The target is a bacterial 2-amino-4-hydroxy-6-hydroxymethyldihydropteridine diphosphokinase.

Target sequence: MSIVYLALGTNQGDRLQNLRRAVQLLESAVHVTRRSAVYETAPWGVTDQPDFLNMAVEGHTKLKPFELLDALKQIERAMGRQETIRYGPRVIDLDILLYDDLILQTERLEIPHARMAERAFVLIPLQDIAPNLVHPRLQRAVSELAAALPKDGGVRKFSERITLTDGTTNS

Starting minibinder: RRYREKYPGIEIRLPPRNYGKSAAEIRAEYRDLLRDILPDASEEEIDELVEDYYEAYLARRRRAAR

Computed backbone of the complex, before any changes:
């Protein structure tokens, strides 16, 4: 069993329900053990896209890195695209942030995630669940990386943690 | 080394928590990762790559011990 950290993002449709559904579907590949609060950010750059909701999860998996990547892509496909646009934006984005403290660089997959240390919408949710987790390439804790970013990058808390048990929030 | 050039741009570093594992355990971990990354590689290609990655791992472990 390997410990993994994943990022979930959505800016389409019922964004909170999309995150809930994605966490439910993740159980086929990853036993989720911790979930961050849900955060909202404006998209960077010139865009008329809706604001993103982002969260991070910690989980355990028996899947190897490429098997995990393929499972996540299958979940993204199963959740589909916005109904009215054949090649429109995905309903959900799932990224591997960390897989144990492995460093893996290939054309298909980079672990730790290539851009995680520069993204407040990744680090702020990840800090909720793993502030002392050390980035294996940078050798700095998540909390240190988050503190090094300019302010919060427009990231704001949207809602408390999503839970799949009896409907109460467990912090 | 013969097969390393066929598969450029692949970096694999096992975590420092593995430094207490046996040579056989480390080789098995590299083999599992390489089979996942390179499903079409032959057993001979995998064997040679495992030895190359194992040697690099030993060098990193030695530097970490200093």
């Amino acid at each position: 069993m390997s410990i993994v950290y994943l990022a979930l993002g959505t800016n389409q449709g019922d964004r909170l329900q999309n995150l809930r559904r994605a966490v439910q579907l993740l159980e086929s590949a990853v036993h989720v053990t911790r979930r961050s609060a849900v955060y909202e950010t404006a998209p960077w750059g010139v865009t008329d896209q809706p604001d993103f909701l982002n969260m991070a999860v910690e989980g355990h998996t028996k899947l190897k890195p490429f098997e995990l990547l393929d499972a996540l892509k299958q979940i993204e496909r199963a959740m589909g695209r916005q109904e009215t646009i054949r090649y429109g934006p995905r309903v959900i984005d799932l990224d591997i942030l960390l897989y144990d403290d492995l460093i893996l660089q290939t054309e298909r997959l980079e672990i730790p995630h290539a851009r995680m240390a520069e993204r407040a919408f990744v680090l702020i949710p990840l800090q909720d669940i793993a502030p002392n987790l050390v980035h294996p390439r940078l050798q700095r804790a998540v909390s240190e990386l988050a503190a090094a970013l300019p302010k919060d990058g427009g990231v704001r808390k949207f809602s408390e943690r999503i839970t799949l048990t009896d409907g109460t929030t467990n912090s | 080394r013969r097969y390393r050039e066929k598969y450029p741009g692949i970096e694999i570093r096992l975590p420092p928590r593995n430094y207490g594992k046996s040579a056989a355990e480390i080789r098995a971990e590299y083999r599992d990762l390489l089979r996942d990354i390179l499903p079409d590689a032959s057993e001979e290609e995998i064997d040679e790559l495992v030895e190359d990655y194992y040697e690099a791992y030993l060098a990193r472990r030695r530097r970490a011990a200093r």

All structures and binding changes described here are computational predictions, not experimental observations.

As far as binding the target goes, I10R is predicted to be detrimental. In the starting design, the binder's Ile10 sits in a loop and rests against the target's Thr106. With arginine there, the binder can no longer be placed on the target with confidence. A long, charged side chain may be a poor replacement for a compact hydrophobic one here. The starting design remains the parent, meaning the best design so far and the basis of the next variant.

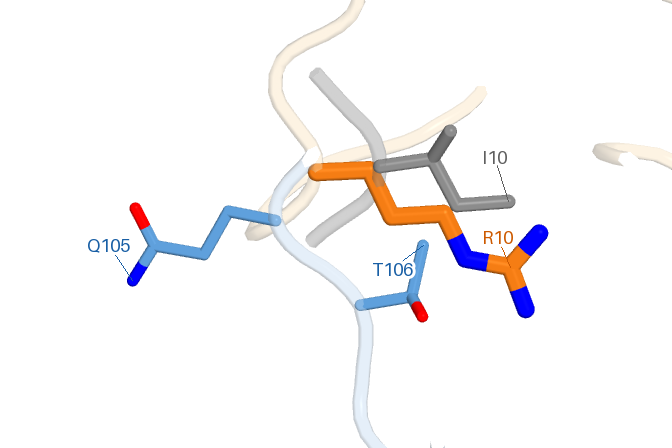
I10R beside target residues Gln105 and Thr106, with the old side chain in gray, the new one in orange and the target's residues in blue. In every panel, a dashed line is a polar contact in that particular model; the text goes by what most predictions agree on, which may be fewer bonds.

With R17N, the binder is predicted to hold the target more firmly. Arg17, in a binder loop, lies against the target's Asp100 and forms salt bridges with both Asp100 and Asp101, whereas asparagine makes no lasting contact. The contacts don't explain why giving up those salt bridges helps, though pinning down and desolvating a flexible arginine can cost more than it returns. R17N is carried forward.

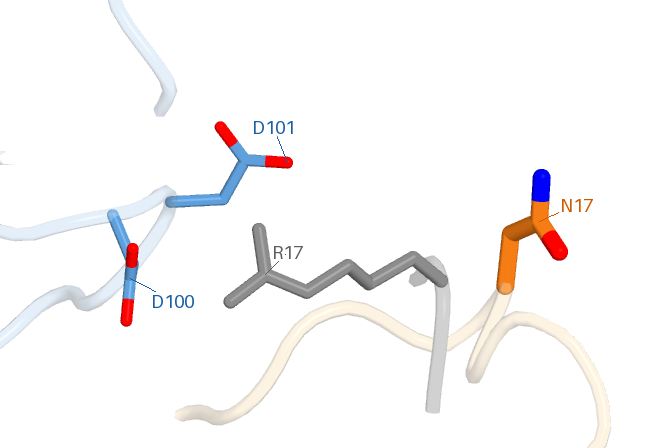
R17N with the target's Asp100 and Asp101.

The I12T variant is expected to associate far less readily than the parent. Ile12 lies in the binder's strand and only grazes the target's Leu102, Ile103 and Leu104, yet threonine leaves the complex without a reliable pose. Threonine keeps the beta branching but is smaller and polar, so hydrophobic bulk probably matters here, perhaps in supporting the binder's own fold.

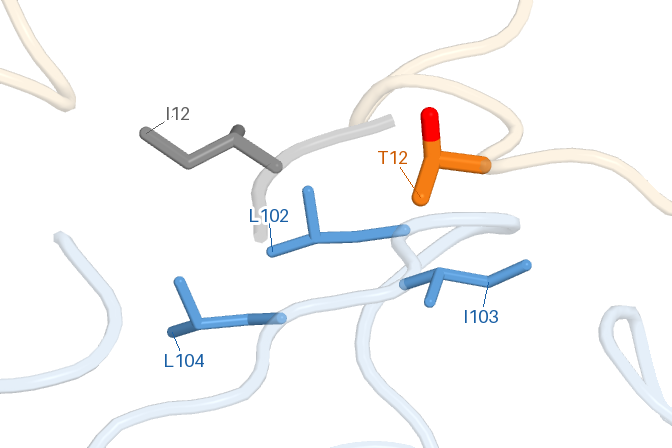
I12T laid onto the parent's pose, beside the target's Leu102, Ile103 and Leu104.

The R13N variant's computed affinity for the target decreases. The binder's Arg13, also in the strand, makes a backbone-to-backbone hydrogen bond with the target's Ile103 and packs against it, but sits near the like charge of the target's Arg137. Asparagine keeps the Ile103 contacts and removes that charge. Elsewhere, however, the binder's Ile10 leaves target Thr106, and its Asp36 loses a hydrogen bond to the backbone of target Phe66. Asparagine's low strand propensity may unsettle the fit.

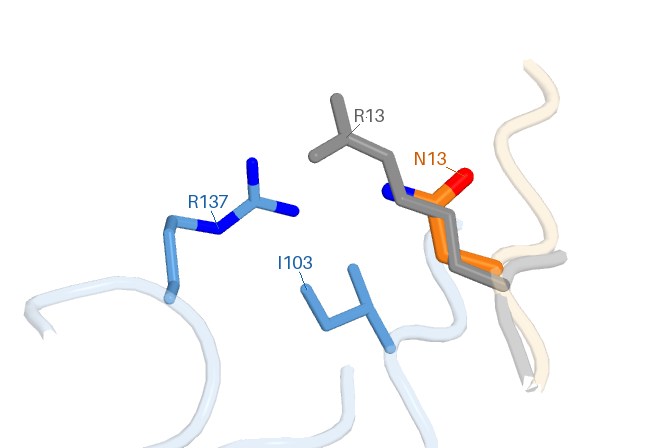
R13N with the target's Ile103 and Arg137.

What I37W does to predicted binding is reduce it sharply. Ile37, on the binder's first helix, nestles against the target's Phe66 and Leu104. Tryptophan gives no dependable bound structure, which suggests that this hydrophobic patch lacks room for an indole ring.

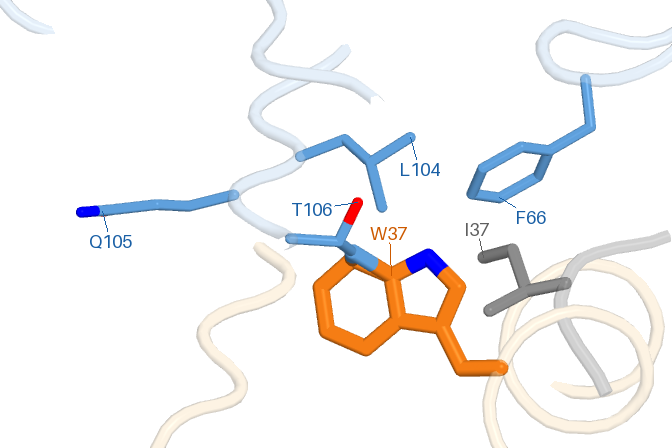
I37W with the target's Phe66, Leu104, Gln105 and Thr106.

For binding to the target, D36F is modelled as detrimental. On the same helix, Asp36 touches the target's Lys64 and Phe66 and hydrogen bonds to the backbone of Phe66 and Glu67, close to Glu67's negative charge. Phenylalanine trades these for packing against target Phe66 and Arg108. The binder's Leu33 also shifts from target Leu102 to Phe66, and its Ile10 loses target Thr106. The ring's packing apparently fails to repay the cost of accommodating it.

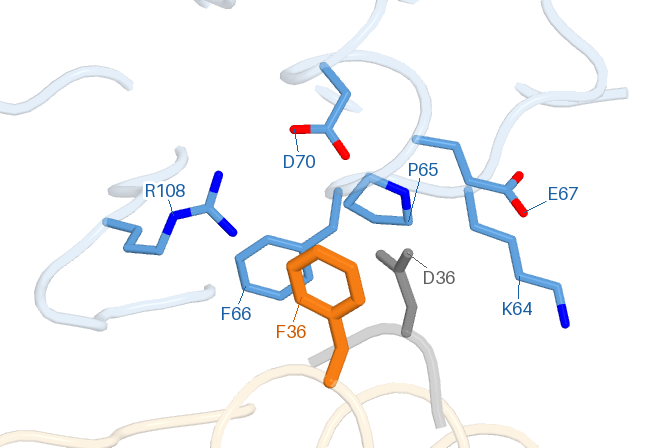
D36F among target residues including Lys64, Phe66, Glu67 and Arg108.

With R13Y, the binder is expected to hold the target less firmly. Tyrosine preserves the backbone hydrogen bond and packing with the target's Ile103 and removes the positive charge near its Arg137. Tyrosine also suits strands, so neither the contacts nor strand propensity explains this loss. As with asparagine, relieving the apparent repulsion is not enough.

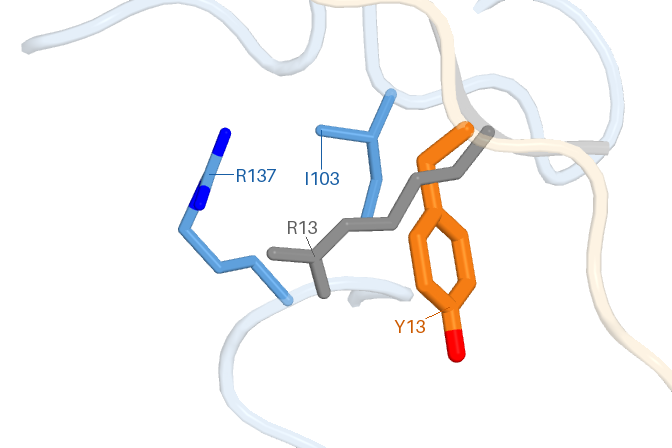
R13Y with the target's Ile103 and Arg137.

The L33F variant is predicted to associate less readily than the parent. Leu33, on the binder's first helix, sits against the target's Pro65 and Leu102. Phenylalanine keeps both and also reaches the target's Tyr99. The extra contact brings no benefit, possibly because a rigid, flat ring fits this spot less comfortably than leucine.

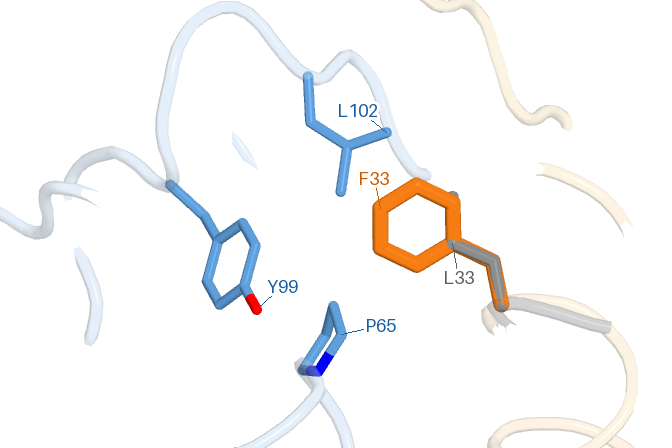
L33F with the target's Pro65, Tyr99 and Leu102.

The D36V variant's predicted affinity increases. Valine gives up aspartate's hydrogen bonds to the target backbone and its contact with target Lys64, removes the negative charge near target Glu67, and simply leans on target Phe66. The binder's Leu33 and Ile10 change contacts just as they do with D36F. Since phenylalanine also removes the charge, the likely advantage is a small hydrophobic side chain that fits neatly against Phe66. The parent now carries R17N and D36V.

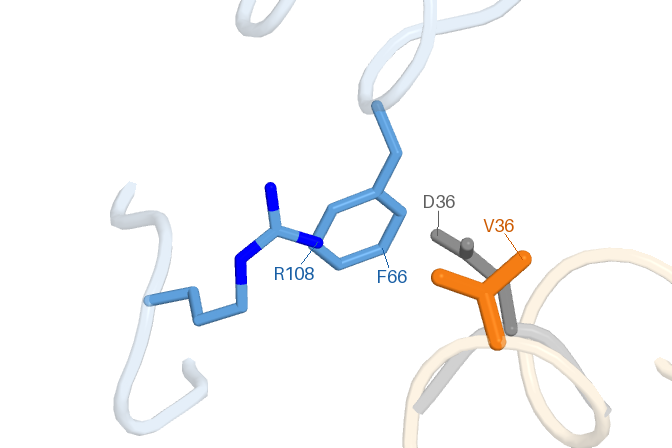
D36V with the target's Phe66 and Arg108, the previous binder laid onto the new pose.

What P15D does to modelled binding, relative to this parent, is reduce it. Pro15, in the loop after the binder's strand, contacts the target's Asp101 and Leu102. Aspartate still touches Asp101 but loses Leu102 and brings one carboxylate close to another. In this setting, repulsion and lost packing plausibly account for the drop.

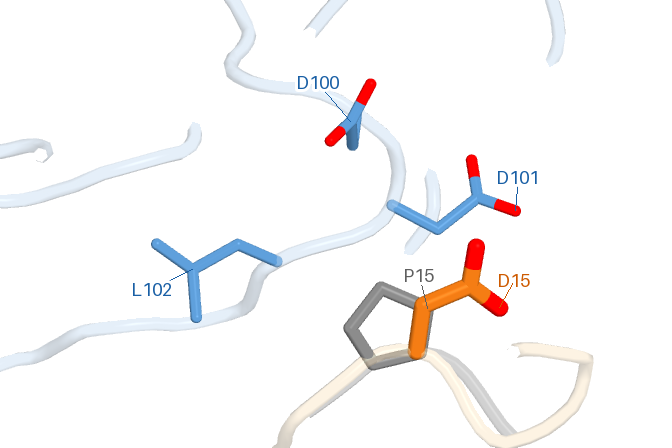
P15D with the target's Asp100, Asp101 and Leu102.

In terms of predicted binding, L14F is detrimental. Leu14, in the binder's strand, only brushes the target's Leu102, while phenylalanine packs against it. That looks like a gain, so the contacts leave this result unexplained.

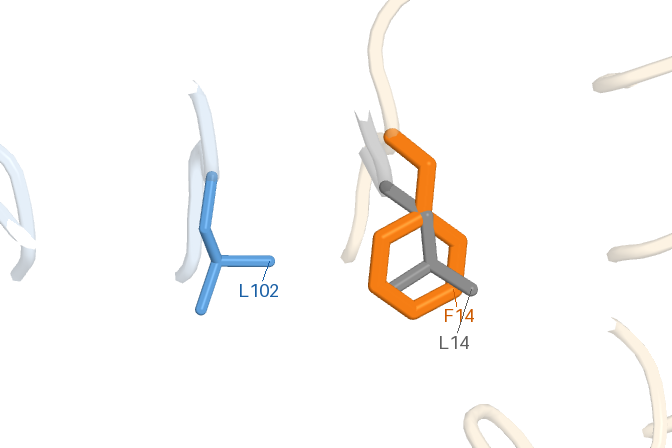
L14F with the target's Leu102.

With R13S, L14F and K21R together, the binder is predicted to hold the target far less firmly. Ser13 keeps the contacts with target Ile103 without arginine's charge, and Phe14 meets target Leu102. In a binder loop, Arg21 forms a salt bridge with target Asp101, where lysine has no persistent contact. Meanwhile, the binder's Ile12 loses the packing against target Leu104 that it has in the current parent. That may contribute, but the size of the drop can't be assigned to any one substitution.

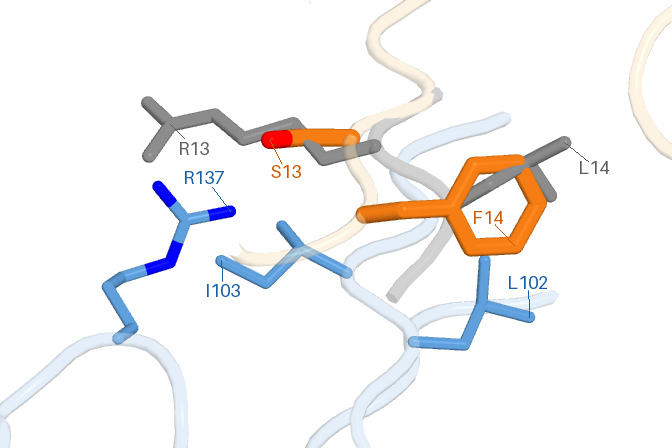
R13S and L14F with the target's Leu102, Ile103 and Arg137.

The E11Q variant is computed to associate less readily than the parent. Glu11, in the binder's strand, touches the target's Ile103, pairs backbone to backbone with its Gln105 and forms a salt bridge with its Arg137. Glutamine retains the packing and pairing but offers Arg137 only a hydrogen bond. The side chains are nearly the same shape, so the negative charge is probably what matters.

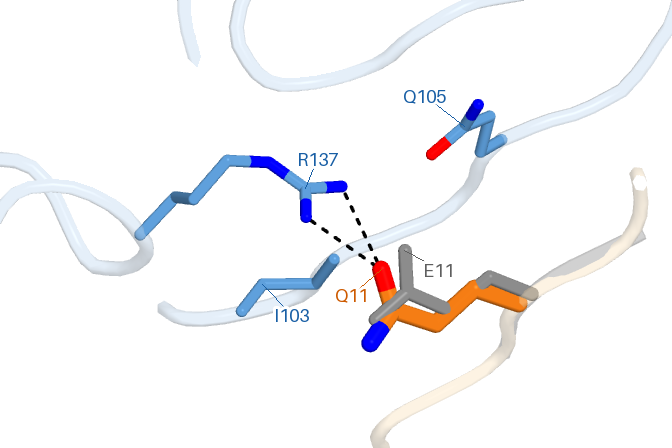
E11Q with the target's Ile103, Gln105 and Arg137.

The V36I variant's modelled affinity decreases. Like valine, isoleucine rests on the target's Phe66, and it adds a backbone-mediated hydrogen bond to target Arg108. However, the binder's Leu33 loses contact with target Pro65. Even one extra carbon may nudge the helix out of position, in keeping with phenylalanine's poor showing here.

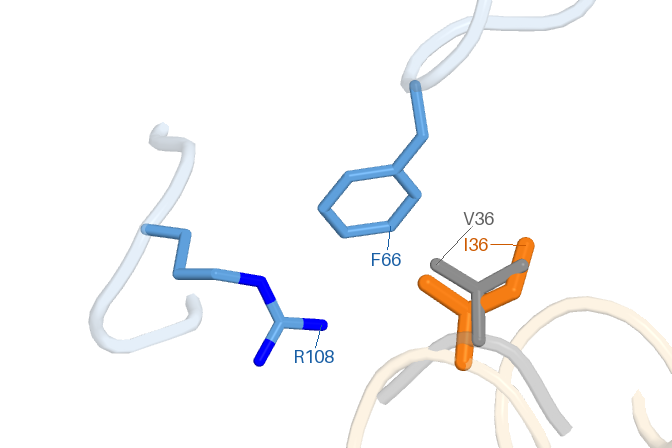
V36I with the target's Phe66 and Arg108.

What the combination of R13S, L14F and P15D does to predicted binding is improve it. Ser13 maintains the pairing with target Ile103, and Phe14 lies against both Asp101 and Leu102 of the target. Asp15 gives up proline's contact with Leu102 but now pairs backbone to backbone with target Asp101, touches target Pro136 and hydrogen bonds to target Gln139. More of the binder's loop joins in, with Asn17 hydrogen bonding to target Gln139 and Asn18 to target Asp101, although Ile12 again loses target Leu104.

L14F and P15D each weaken predicted binding alone, and R13S with L14F fares badly alongside K21R, so the benefit appears to depend on the combination. It may let the loop settle into a shape that extends the backbone pairing. All three substitutions join the parent.

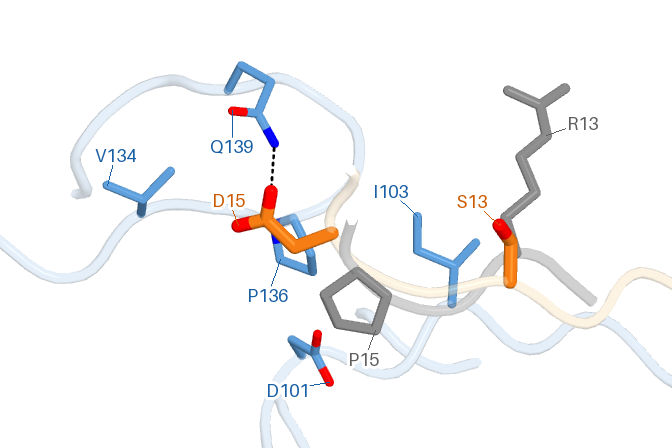
P15D and R13S with the target's Asp101, Ile103, Val134, Pro136 and Gln139, the previous binder laid onto the new pose.

As far as binding goes, P16D is predicted to be strongly detrimental. The binder's loop residue Pro16 only skims the target's Pro136 and Gln139. Aspartate instead meets target Asp101, gaining a backbone-mediated hydrogen bond but putting like charges together. The binder's Asn17 picks up target Asp100, while Phe14 and Asp15 lose their packing against target Asp101, and Asp15 loses its backbone pairing too. Proline's rigidity probably holds its neighbors in place.

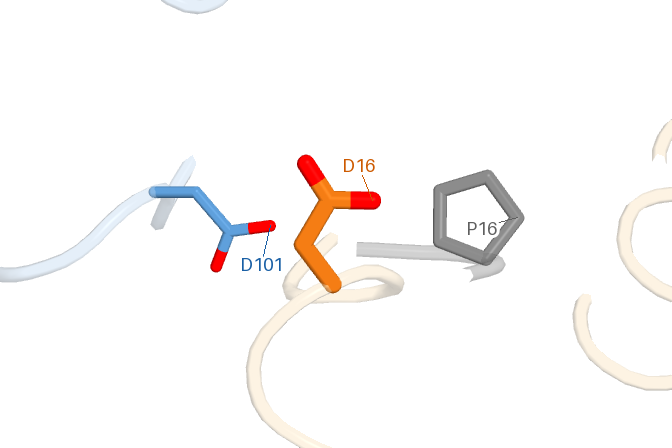
P16D with the target's Asp101, the parent laid onto the variant's pose.

With G9E, the binder is expected to hold the target much less firmly. Gly9, in the loop before the binder's strand, has only glancing contact with the target's Gln105 and Thr106, and glutamate hardly reaches Gln105. The main changes are remote: binder Leu33 gains target Leu104, but binder Phe14, Asp15 and Asn17 lose contacts with target Asp101, Pro136 and Gln139, respectively. Glycine may permit a backbone turn that positions the whole strand.

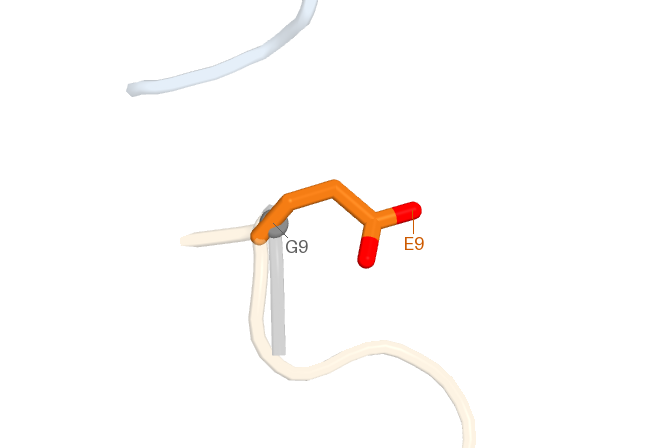
G9E, with no target residue close enough to be drawn.

The F14P variant is predicted to associate far less readily than the parent. Phe14 packs against the target's Asp101 and Leu102, and with proline no trustworthy pose emerges. Proline removes both the aromatic ring and the backbone NH, and it likely distorts the strand that pairs with the target.

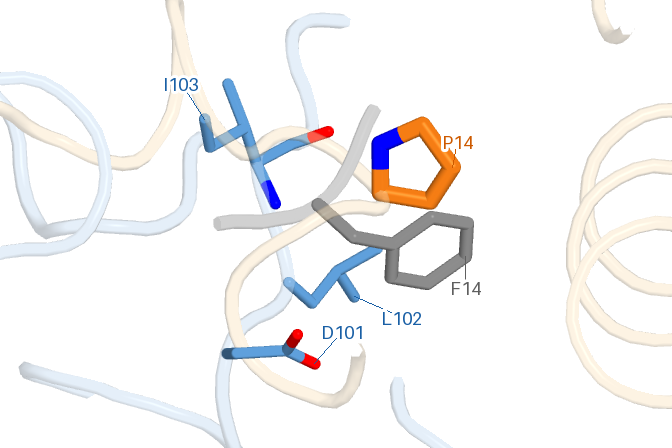
F14P laid onto the parent's pose, beside the target's Asp101, Leu102 and Ile103.

The best design overall carries R13S, L14F, P15D, R17N and D36V, and is predicted to bind far better than the starting design, with a confidently modelled interface.

Final sequence: RRYREKYPGIEISFDPNNYGKSAAEIRAEYRDLLRVILPDASEEEIDELVEDYYEAYLARRRRAAR

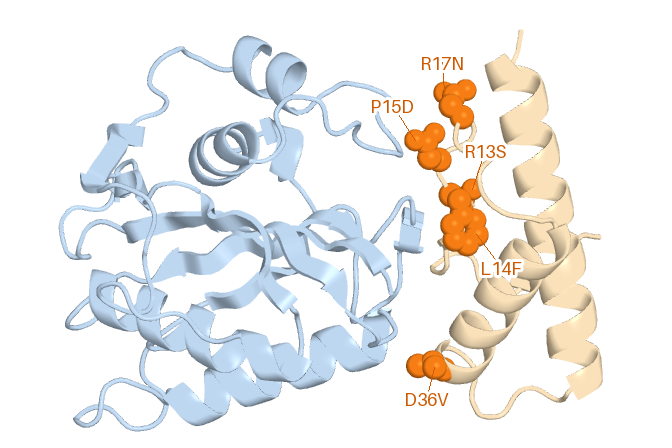
The whole final complex, with the target in pale blue, the binder in pale orange and the side chains that differ from the start as orange spheres.

The predictions favor a binder whose backbone at positions 11, 13 and 15 pairs with the target's Gln105, Ile103 and Asp101. Along that stretch, they prefer a negative charge at 11 for the target's Arg137, hydrophobic isoleucines at 10 and 12, and Ser13, Phe14 and Asp15 as a set. Gly9 and Pro16 are worth keeping despite their slight contact, probably for the backbone shapes they allow. In the following loop, asparagine is preferred to arginine at 17 and ends up reaching target Gln139, while the binder's Asn18 and Lys21 engage target Asp101.

On the binder's helix, the predictions favor modest aliphatic side chains, with Leu33, Val36 and Ile37 gathered around the target's Phe66. Beside them, binder Asp32 forms a salt bridge with target Lys64, though no variant tests it. The things to avoid are aromatic rings at 33, 36 and 37, side chains larger than valine at 36, proline at 14, and new charges at 9, 10 or 16.